Researcher: How does a binder grip a surface that offers so many small alanine side chains, with charged groups scattered among them? That is the problem at this site on the cobalamin biosynthesis protein CbiX from Betaproteobacteria.

The target sequence: MTDHAIVLFAHGSRDPLWRAPMEAVAARIAAQQPRRPVACAYLELCAPALPEAVAQLVAQGARQVTVVPMFLGTGKHAREDLPVLVQQLRTAHTGVQFNVQTAIGEDPRMTALMAEIACESSPS

The starting nanobody: QLQLVESGGGLVQAGGSLRLSCTASGSVYGWGWFRQGPGKEREFVAYIIWSGGITYYADSVKGRFTISRDNAKNTLYLQMNSLKSEDTAVYYCAAFEGPVWLYNVWGKGTRVTVSS

This is the structural model for those sequences.
Amino acid sequence: MTDHAIVLFAHGSRDPLWRAPMEAVAARIAAQQPRRPVACAYLELCAPALPEAVAQLVAQGARQVTVVPMFLGTGKHAREDLPVLVQQLRTAHTGVQFNVQTAIGEDPRMTALMAEIACESSPS
Amino acid sequence: QLQLVESGGGLVQAGGSLRLSCTASGSVYGWGWFRQGPGKEREFVAYIIWSGGITYYADSVKGRFTISRDNAKNTLYLQMNSLKSEDTAVYYCAAFEGPVWLYNVWGKGTRVTVSS
């Protein structure tokens, strides 16, 4: 097991099917990198919250945690809530390095893929 | 303490079919199939996740293999159709027990040999 873990951080929903895409990404990472711990964490409406997910990863030996905001855009939650949560995590886990990526939907590779998918519908 | 037991491996001709089974001794959060061919690293084959039953397949097996589960028997299946010589491998069932996505429980494996 590596000590560098990934947290896929998303808004959350009471509907379990809403979480399925996040869990599919986590499962794909775990399948491709079987020594890398991955967790999904949610801002609200379902468990686990970000602090709980990070605590579980740290308990399993994580010493670096990358937070991937699973947002299409940088809204108020990404600009305001996430930095506060991450600072609280740094204070709670003083031996752990936290990195926060840009929201995944703002990556140009995601823009290109979404555009390709949107244009691939069959004329049949 | 969680144990996974695979079965159903064997010798089969190219183009043939085989069904693998994996029985778990307790609750699993998620599970899937991996394989290791001769002289190769262990590679992912297919998974099924607990919530929603979403499945995912490696590109090399998509359309030929089907993963499924029977919750009453606590058993995971892999239906392998249109088998090719490159599918020759030891097939492993793997699982994780908690919300961290880390396959930390592995079966001993079942050997599949595809002859031409």

Modeller: The structures, like every verdict on binding, are computed rather than measured. Numbering runs sequentially along each chain, with no antibody scheme.

Researcher: What does I49L/W101R do to the nanobody?

Modeller: Ile49 touches target Glu23. Trp101, in the CDR3 loop, lies against target Glu23, Ala26, Ala27 and Val38, with a backbone-to-backbone hydrogen bond to Val38. The variant is expected to hurt badly and has no reliable bound arrangement. Arginine probably suits that largely nonpolar patch poorly.

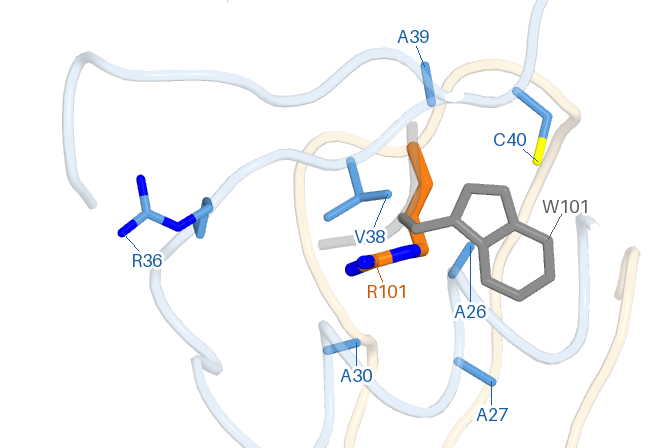
W101R near target Ala26, Ala27 and Val38, with the old side chain gray, the new one orange and target residues blue. In every panel, a dashed line is a polar contact in that particular model; the text follows the consensus of the predictions, so the two can differ.

Researcher: And I49L/G53S?

Modeller: Ile49 meets target Glu23, while Gly53 has no lasting contact. Predicted binding is about unchanged, so the start remains the running best. Leucine keeps the contact and serine adds none, which points to W101R as the earlier problem.

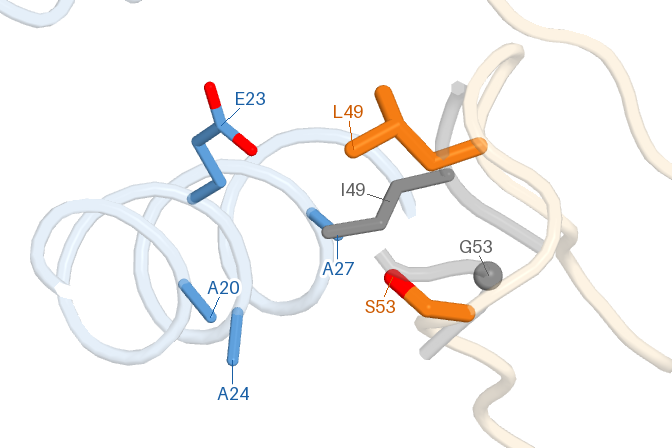
I49L/G53S with target Ala20, Glu23, Ala24 and Ala27.

Researcher: What about S51K/V100Q?

Modeller: Ser51 hydrogen-bonds to target Glu23, and Val100 nestles among target Pro37, Gln56, Leu57 and Gln60. The pair is predicted to destabilize the complex greatly, leaving its geometry uncertain. Glutamine may be too long and polar for valine's place, though lysine could also contribute.

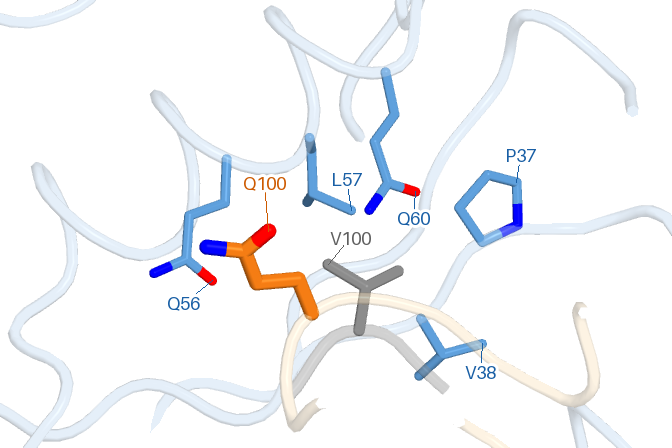
V100Q laid onto the earlier design's pose, near target Pro37, Gln56, Leu57 and Gln60.

Researcher: How does Y56W/V100P fare?

Modeller: Tyr56 rests against target Arg28 and hydrogen-bonds to it, while Val100 sits by target Pro37 and Leu57. This is expected to hurt severely, and no dependable pose emerges. Proline might distort the loop, or tryptophan might crowd the arginine.

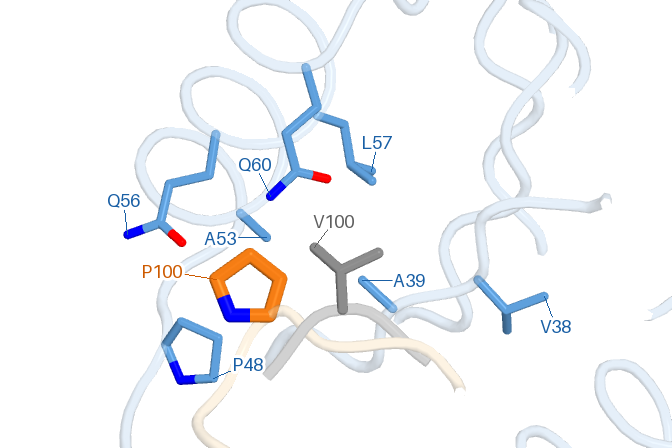
V100P beside target Val38, Gln56, Leu57 and Gln60.

Researcher: And I49V/L102D?

Modeller: Ile49 touches target Glu23, and Leu102 touches target Met1 and Arg35. A large destabilization is predicted, without trustworthy contacts. Although aspartate could in principle pair with arginine, leucine's nonpolar packing may matter more. The valine's share is unknown.

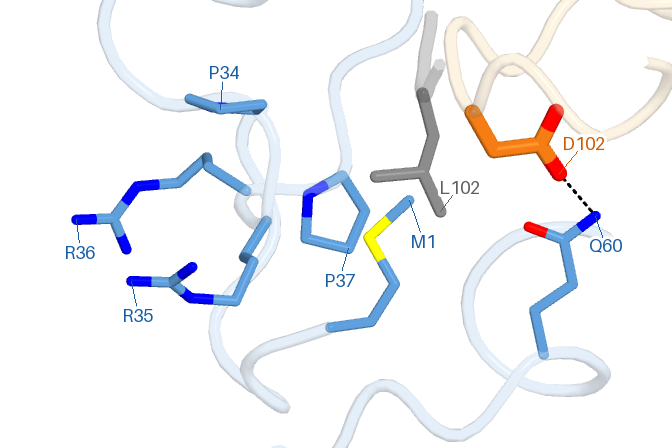
L102D near target Met1, Arg35 and Pro37.

Researcher: What happens with W101R/Y103F?

Modeller: Trp101 covers the patch around target Ala26, and Tyr103 leans on target Ala30. The variant is expected to hurt greatly and cannot be placed reliably. Arginine at 101 is again the likelier cause, since phenylalanine removes only a hydroxyl.

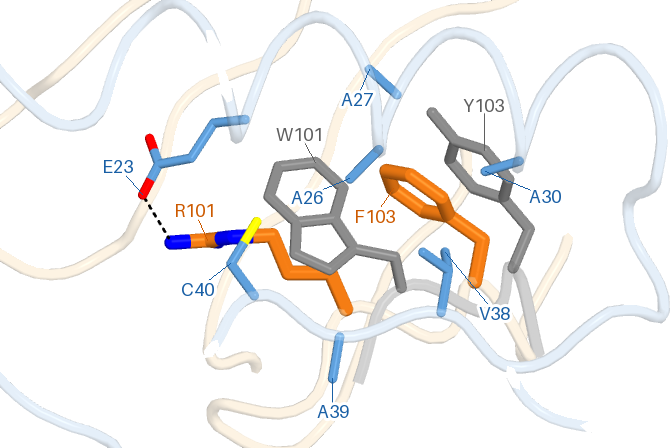
W101R/Y103F with target Ala26, Ala27, Ala30 and Val38.

Researcher: And with L102D/Y103R?

Modeller: Leu102 contacts target Met1 and Arg35, and Tyr103 contacts target Ala30. Together the substitutions are predicted to destabilize the complex sharply, with no convincing pose. Charging two neighbouring packing residues probably makes them costly to withdraw from water.

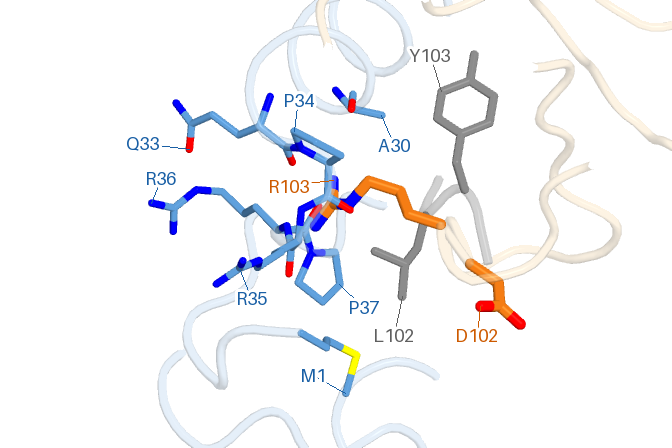
L102D/Y103R laid onto the earlier design's pose, near target Met1, Ala30 and Arg35.

Researcher: What does S51T/W101Y do?

Modeller: Ser51 hydrogen-bonds to target Glu23, and Trp101 spans target Glu23, Ala26, Ala27 and Val38. This pair is expected to help and becomes the running best. Both new residues keep the old contacts, including the backbone bond, so contacts do not explain the gain. Either might simply fit more comfortably.

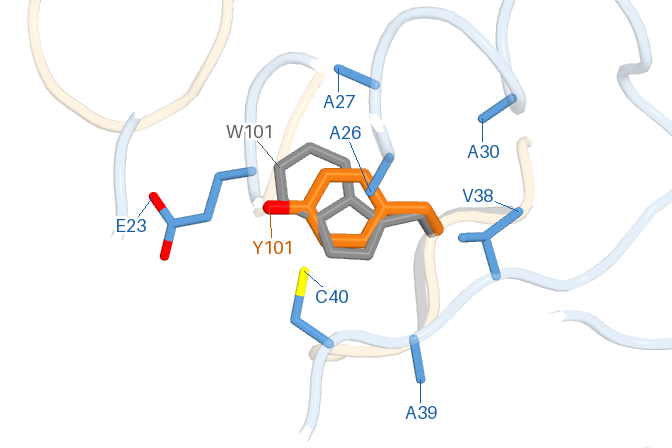
W101Y against target Glu23, Ala26, Ala27 and Val38.

Researcher: From there, what about W50V/P99I?

Modeller: Trp50 has no stable target contact, and Pro99 only grazes target Val38 and Gln56. The variant is predicted to stabilize the complex, and both substitutions carry forward. Val50 stays out of contact, while Ile99 settles against target Pro48 and Gln56. That added packing is a plausible cause, though an indirect effect of Val50 remains possible.

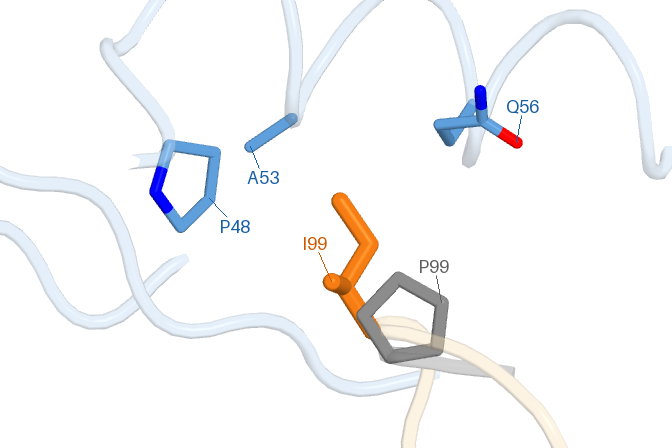
P99I with target Pro48, Ala53 and Gln56.

Researcher: How about Y47L/Y101I?

Modeller: Framework residue Tyr47 lies along target Ala27, Arg28 and Ala31 and hydrogen-bonds to the backbone of Ala24 and Arg28. Tyr101 covers target Glu23, Ala26, Ala27 and Val38. Replacing both is expected to hurt badly. Leu47 reaches only Ala27, while Ile101 retains Ala26, Val38 and the backbone bond. The smaller side chains apparently cover too little of the helix.

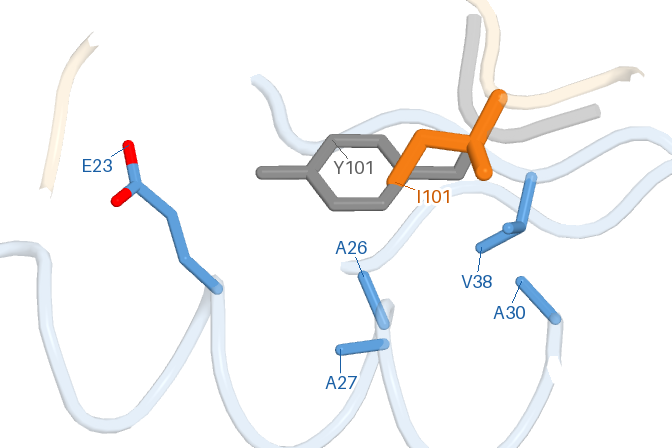
Y101I near target Glu23, Ala26, Ala27 and Val38.

Researcher: And Y101F/Y103D?

Modeller: Tyr101 occupies that same patch, and Tyr103 touches target Ala30. The prediction is a strongly destabilized complex with no reliable geometry. Since phenylalanine preserves the ring, I suspect aspartate beside the alanine, but the missing hydroxyl at 101 could matter.

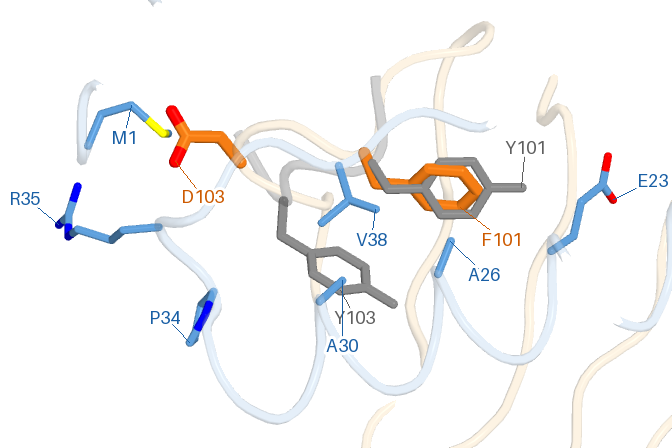
Y101F/Y103D with target Ala26, Ala30, Arg35 and Val38.

Researcher: What of Y29R/Y103D?

Modeller: Tyr29 merely brushes target Glu23, whereas Tyr103 rests on target Ala30. This is expected to hurt greatly, and the new contacts are unresolved. Y103D has now appeared in two heavy losses, strengthening the suspicion without isolating it.

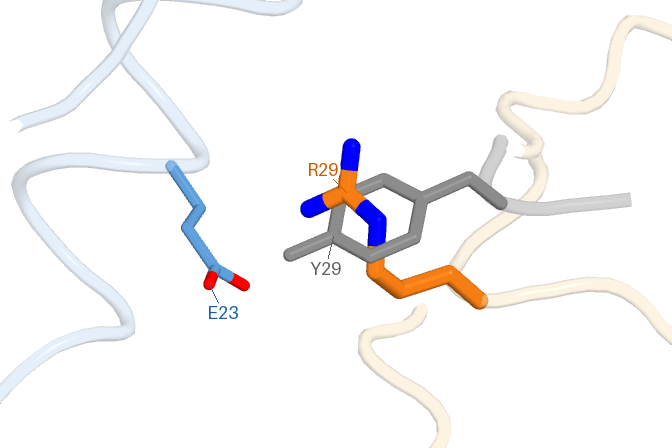
Y29R with target Glu23.

Researcher: How does Y56Q/Y101H compare?

Modeller: In the running best, Tyr56 leans on target Arg28, and Tyr101 bridges the target helix and Val38. The variant is predicted to destabilize the complex. Yet Gln56 of the binder adds a hydrogen bond to Arg28, and His101 trades packing against target Glu23 for a hydrogen bond, keeping its other contacts. Those bonds may not repay the loss of larger rings.

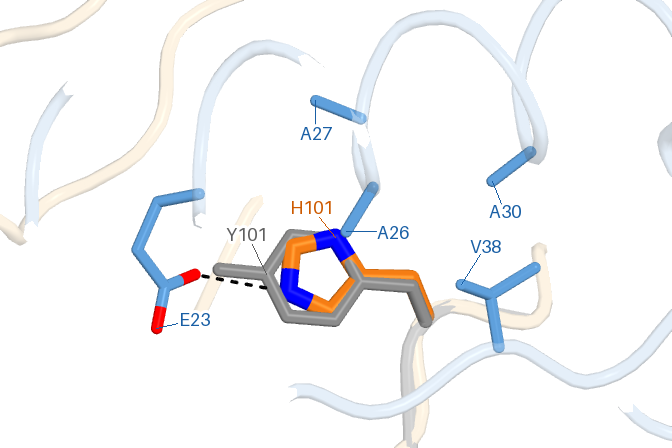
Y101H beside target Glu23, Ala26, Ala27 and Val38.

Researcher: And G52N/Y56D?

Modeller: Gly52 scarcely reaches target Leu17, and Tyr56 lies against target Arg28. The pair is expected to help and joins the running best. Asn52 hydrogen-bonds to target Glu23, and Asp56 forms a salt bridge with Arg28. Elsewhere in the binder, Ile54 gains contact with Glu23, Tyr101 loses it, and Tyr47 gives up its hydrogen bonds to the target backbone. Matching the helix's charged groups probably outweighs those losses, though neither substitution can be credited alone.

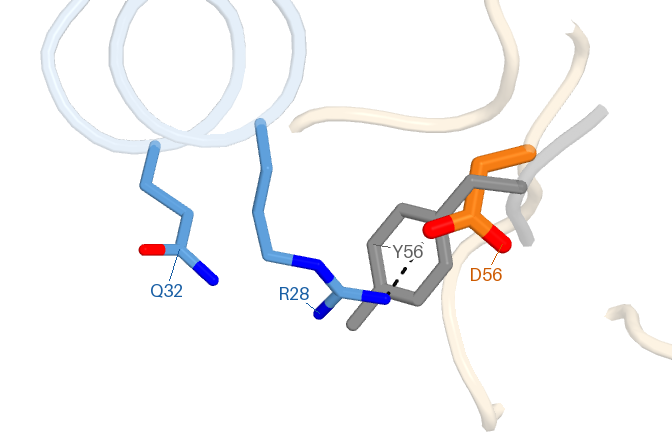
Y56D with target Arg28 and Gln32.

Researcher: What does Y47V/L102E do?

Modeller: Tyr47 covers target Ala27, Arg28 and Ala31, and Leu102 now meets target Met1, Arg35 and Pro37. The change is predicted to destabilize the complex severely. Val47 makes no steady contact, and Glu102 keeps only Pro37, with no salt bridge to Arg35. Lost packing is the likely cost.

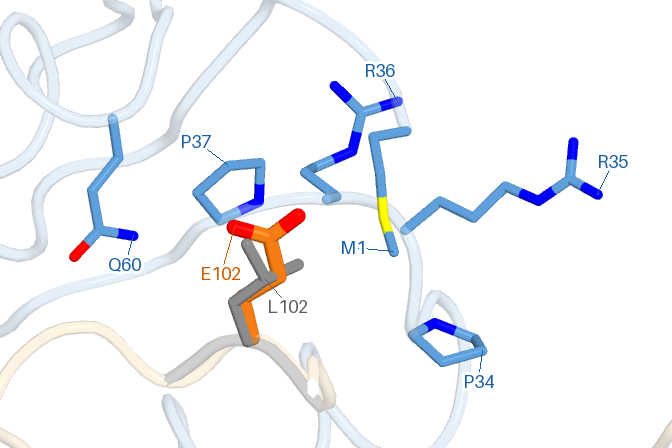
L102E near target Met1, Arg35 and Pro37.

Researcher: And D56Y/Y101R?

Modeller: Asp56 pairs with target Arg28, while Tyr101 sits on target Ala26, Ala27 and Val38. This variant is expected to hurt badly and yields no credible pose. It removes the salt bridge's acid and puts a charge at the nonpolar patch, and both probably count.

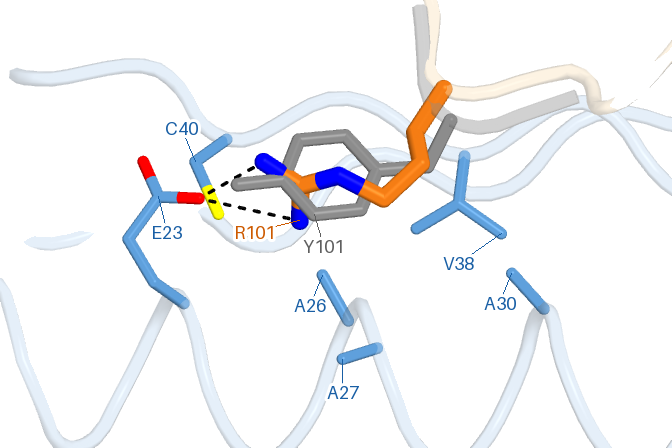
Y101R with target Glu23, Ala26, Ala27 and Val38.

Researcher: What about Y29K/Y101N?

Modeller: Tyr29 skims target Glu23, and Tyr101 covers target Ala26, Ala27 and Val38. Destabilization is predicted. Lys29 finds no lasting partner, and Asn101 keeps Val38 and the backbone bond but loses both alanines. That suggests the backbone bond cannot replace side-chain coverage.

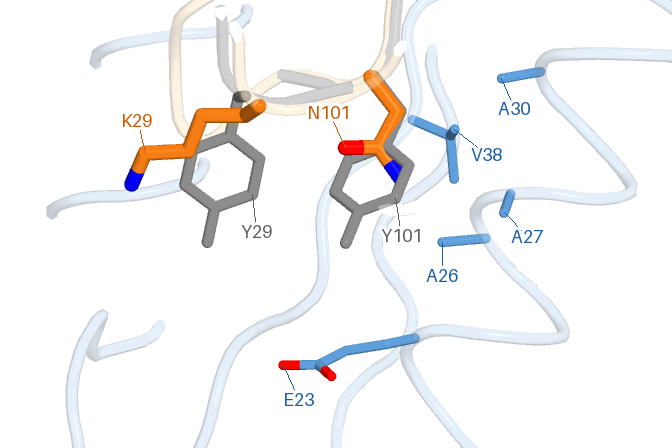
Y29K/Y101N near target Glu23, Ala26, Ala27 and Val38.

Researcher: How does Y47V/Y101E fare?

Modeller: Both tyrosines touch target Ala27, with Tyr47 extending to Ala31 and Tyr101 to Val38. Exchanging them is expected to hurt greatly, with no dependable arrangement left. Stripping two rings from the helix probably costs too much, and target Glu23 might repel the glutamate.

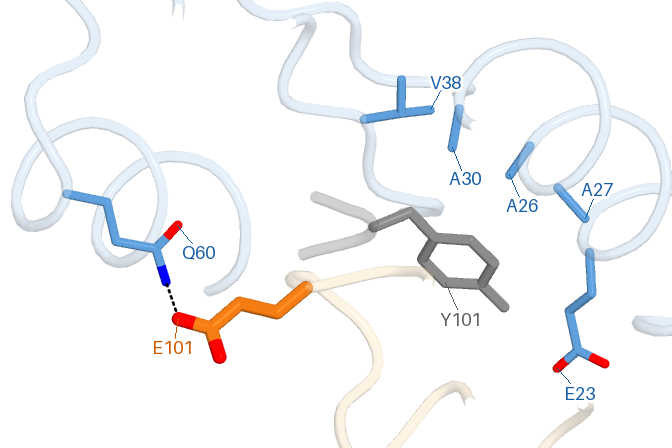
Y101E beside target Glu23, Ala26, Ala27 and Val38.

Researcher: And I49W/V100Q?

Modeller: Ile49 now touches target Ala27, and Val100 remains among target Pro37, Gln56, Leu57 and Gln60. The pair is predicted to destabilize the complex sharply, and its contacts cannot be trusted. Glutamine at 100 is again suspect, although tryptophan could crowd the helix.

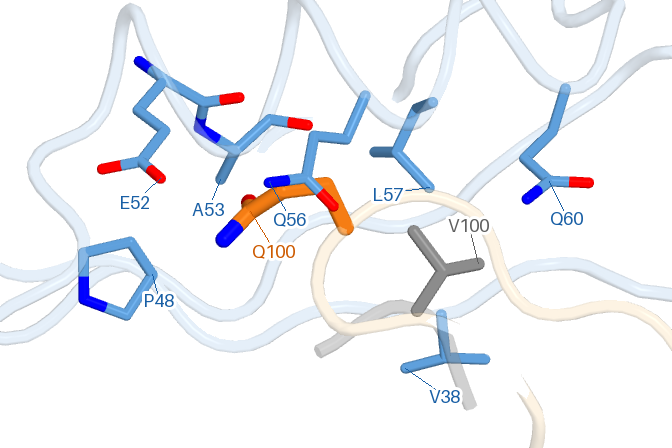
V100Q laid onto the earlier design's pose, near target Gln56, Leu57 and Gln60.

Researcher: Which design is best overall?

Modeller: The one carrying W50V/S51T/G52N/Y56D/P99I/W101Y, which is predicted to bind far better than the start.

Its sequence: QLQLVESGGGLVQAGGSLRLSCTASGSVYGWGWFRQGPGKEREFVAYIIVTNGITDYADSVKGRFTISRDNAKNTLYLQMNSLKSEDTAVYYCAAFEGIVYLYNVWGKGTRVTVSS

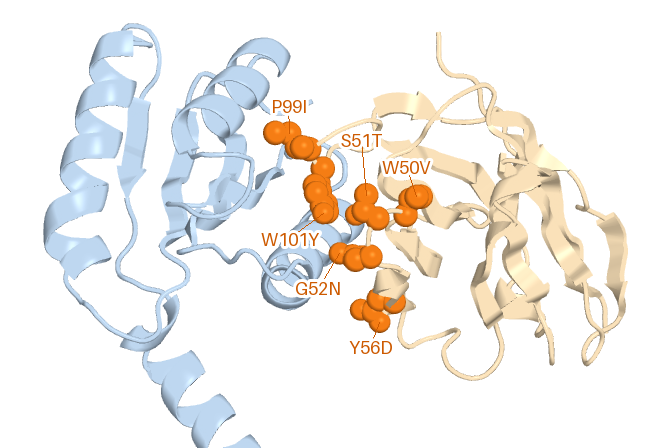
The final complex, with the target pale blue, the binder pale orange and side chains that differ from the start as orange spheres.

Researcher: So what does this target want from a binder?

Modeller: The predictions favor broad side chains over its alanine-rich helix. On the binder, that means aromatic Tyr47, Tyr101 and Tyr103, supported by Phe34, Phe44, Ile49 and Ile54, with the backbone at 101 hydrogen-bonded to target Val38. Alongside, they favor aliphatic residues in CDR3: Ile99 by target Pro48, Val100 by target Pro37 and Leu57, and Leu102 by target Met1 and Arg35.

Polar groups are favored where they meet the helix's charges, as binder Asn52 does with target Glu23 and binder Asp56 with target Arg28. Because the substitutions come in pairs, preferences at single positions remain inferences. Still, the predictions argue against charges at binder positions 101 to 103, glutamine or proline at 100, and side chains smaller than tyrosine at 47 or 101, even when a new hydrogen bond comes in exchange.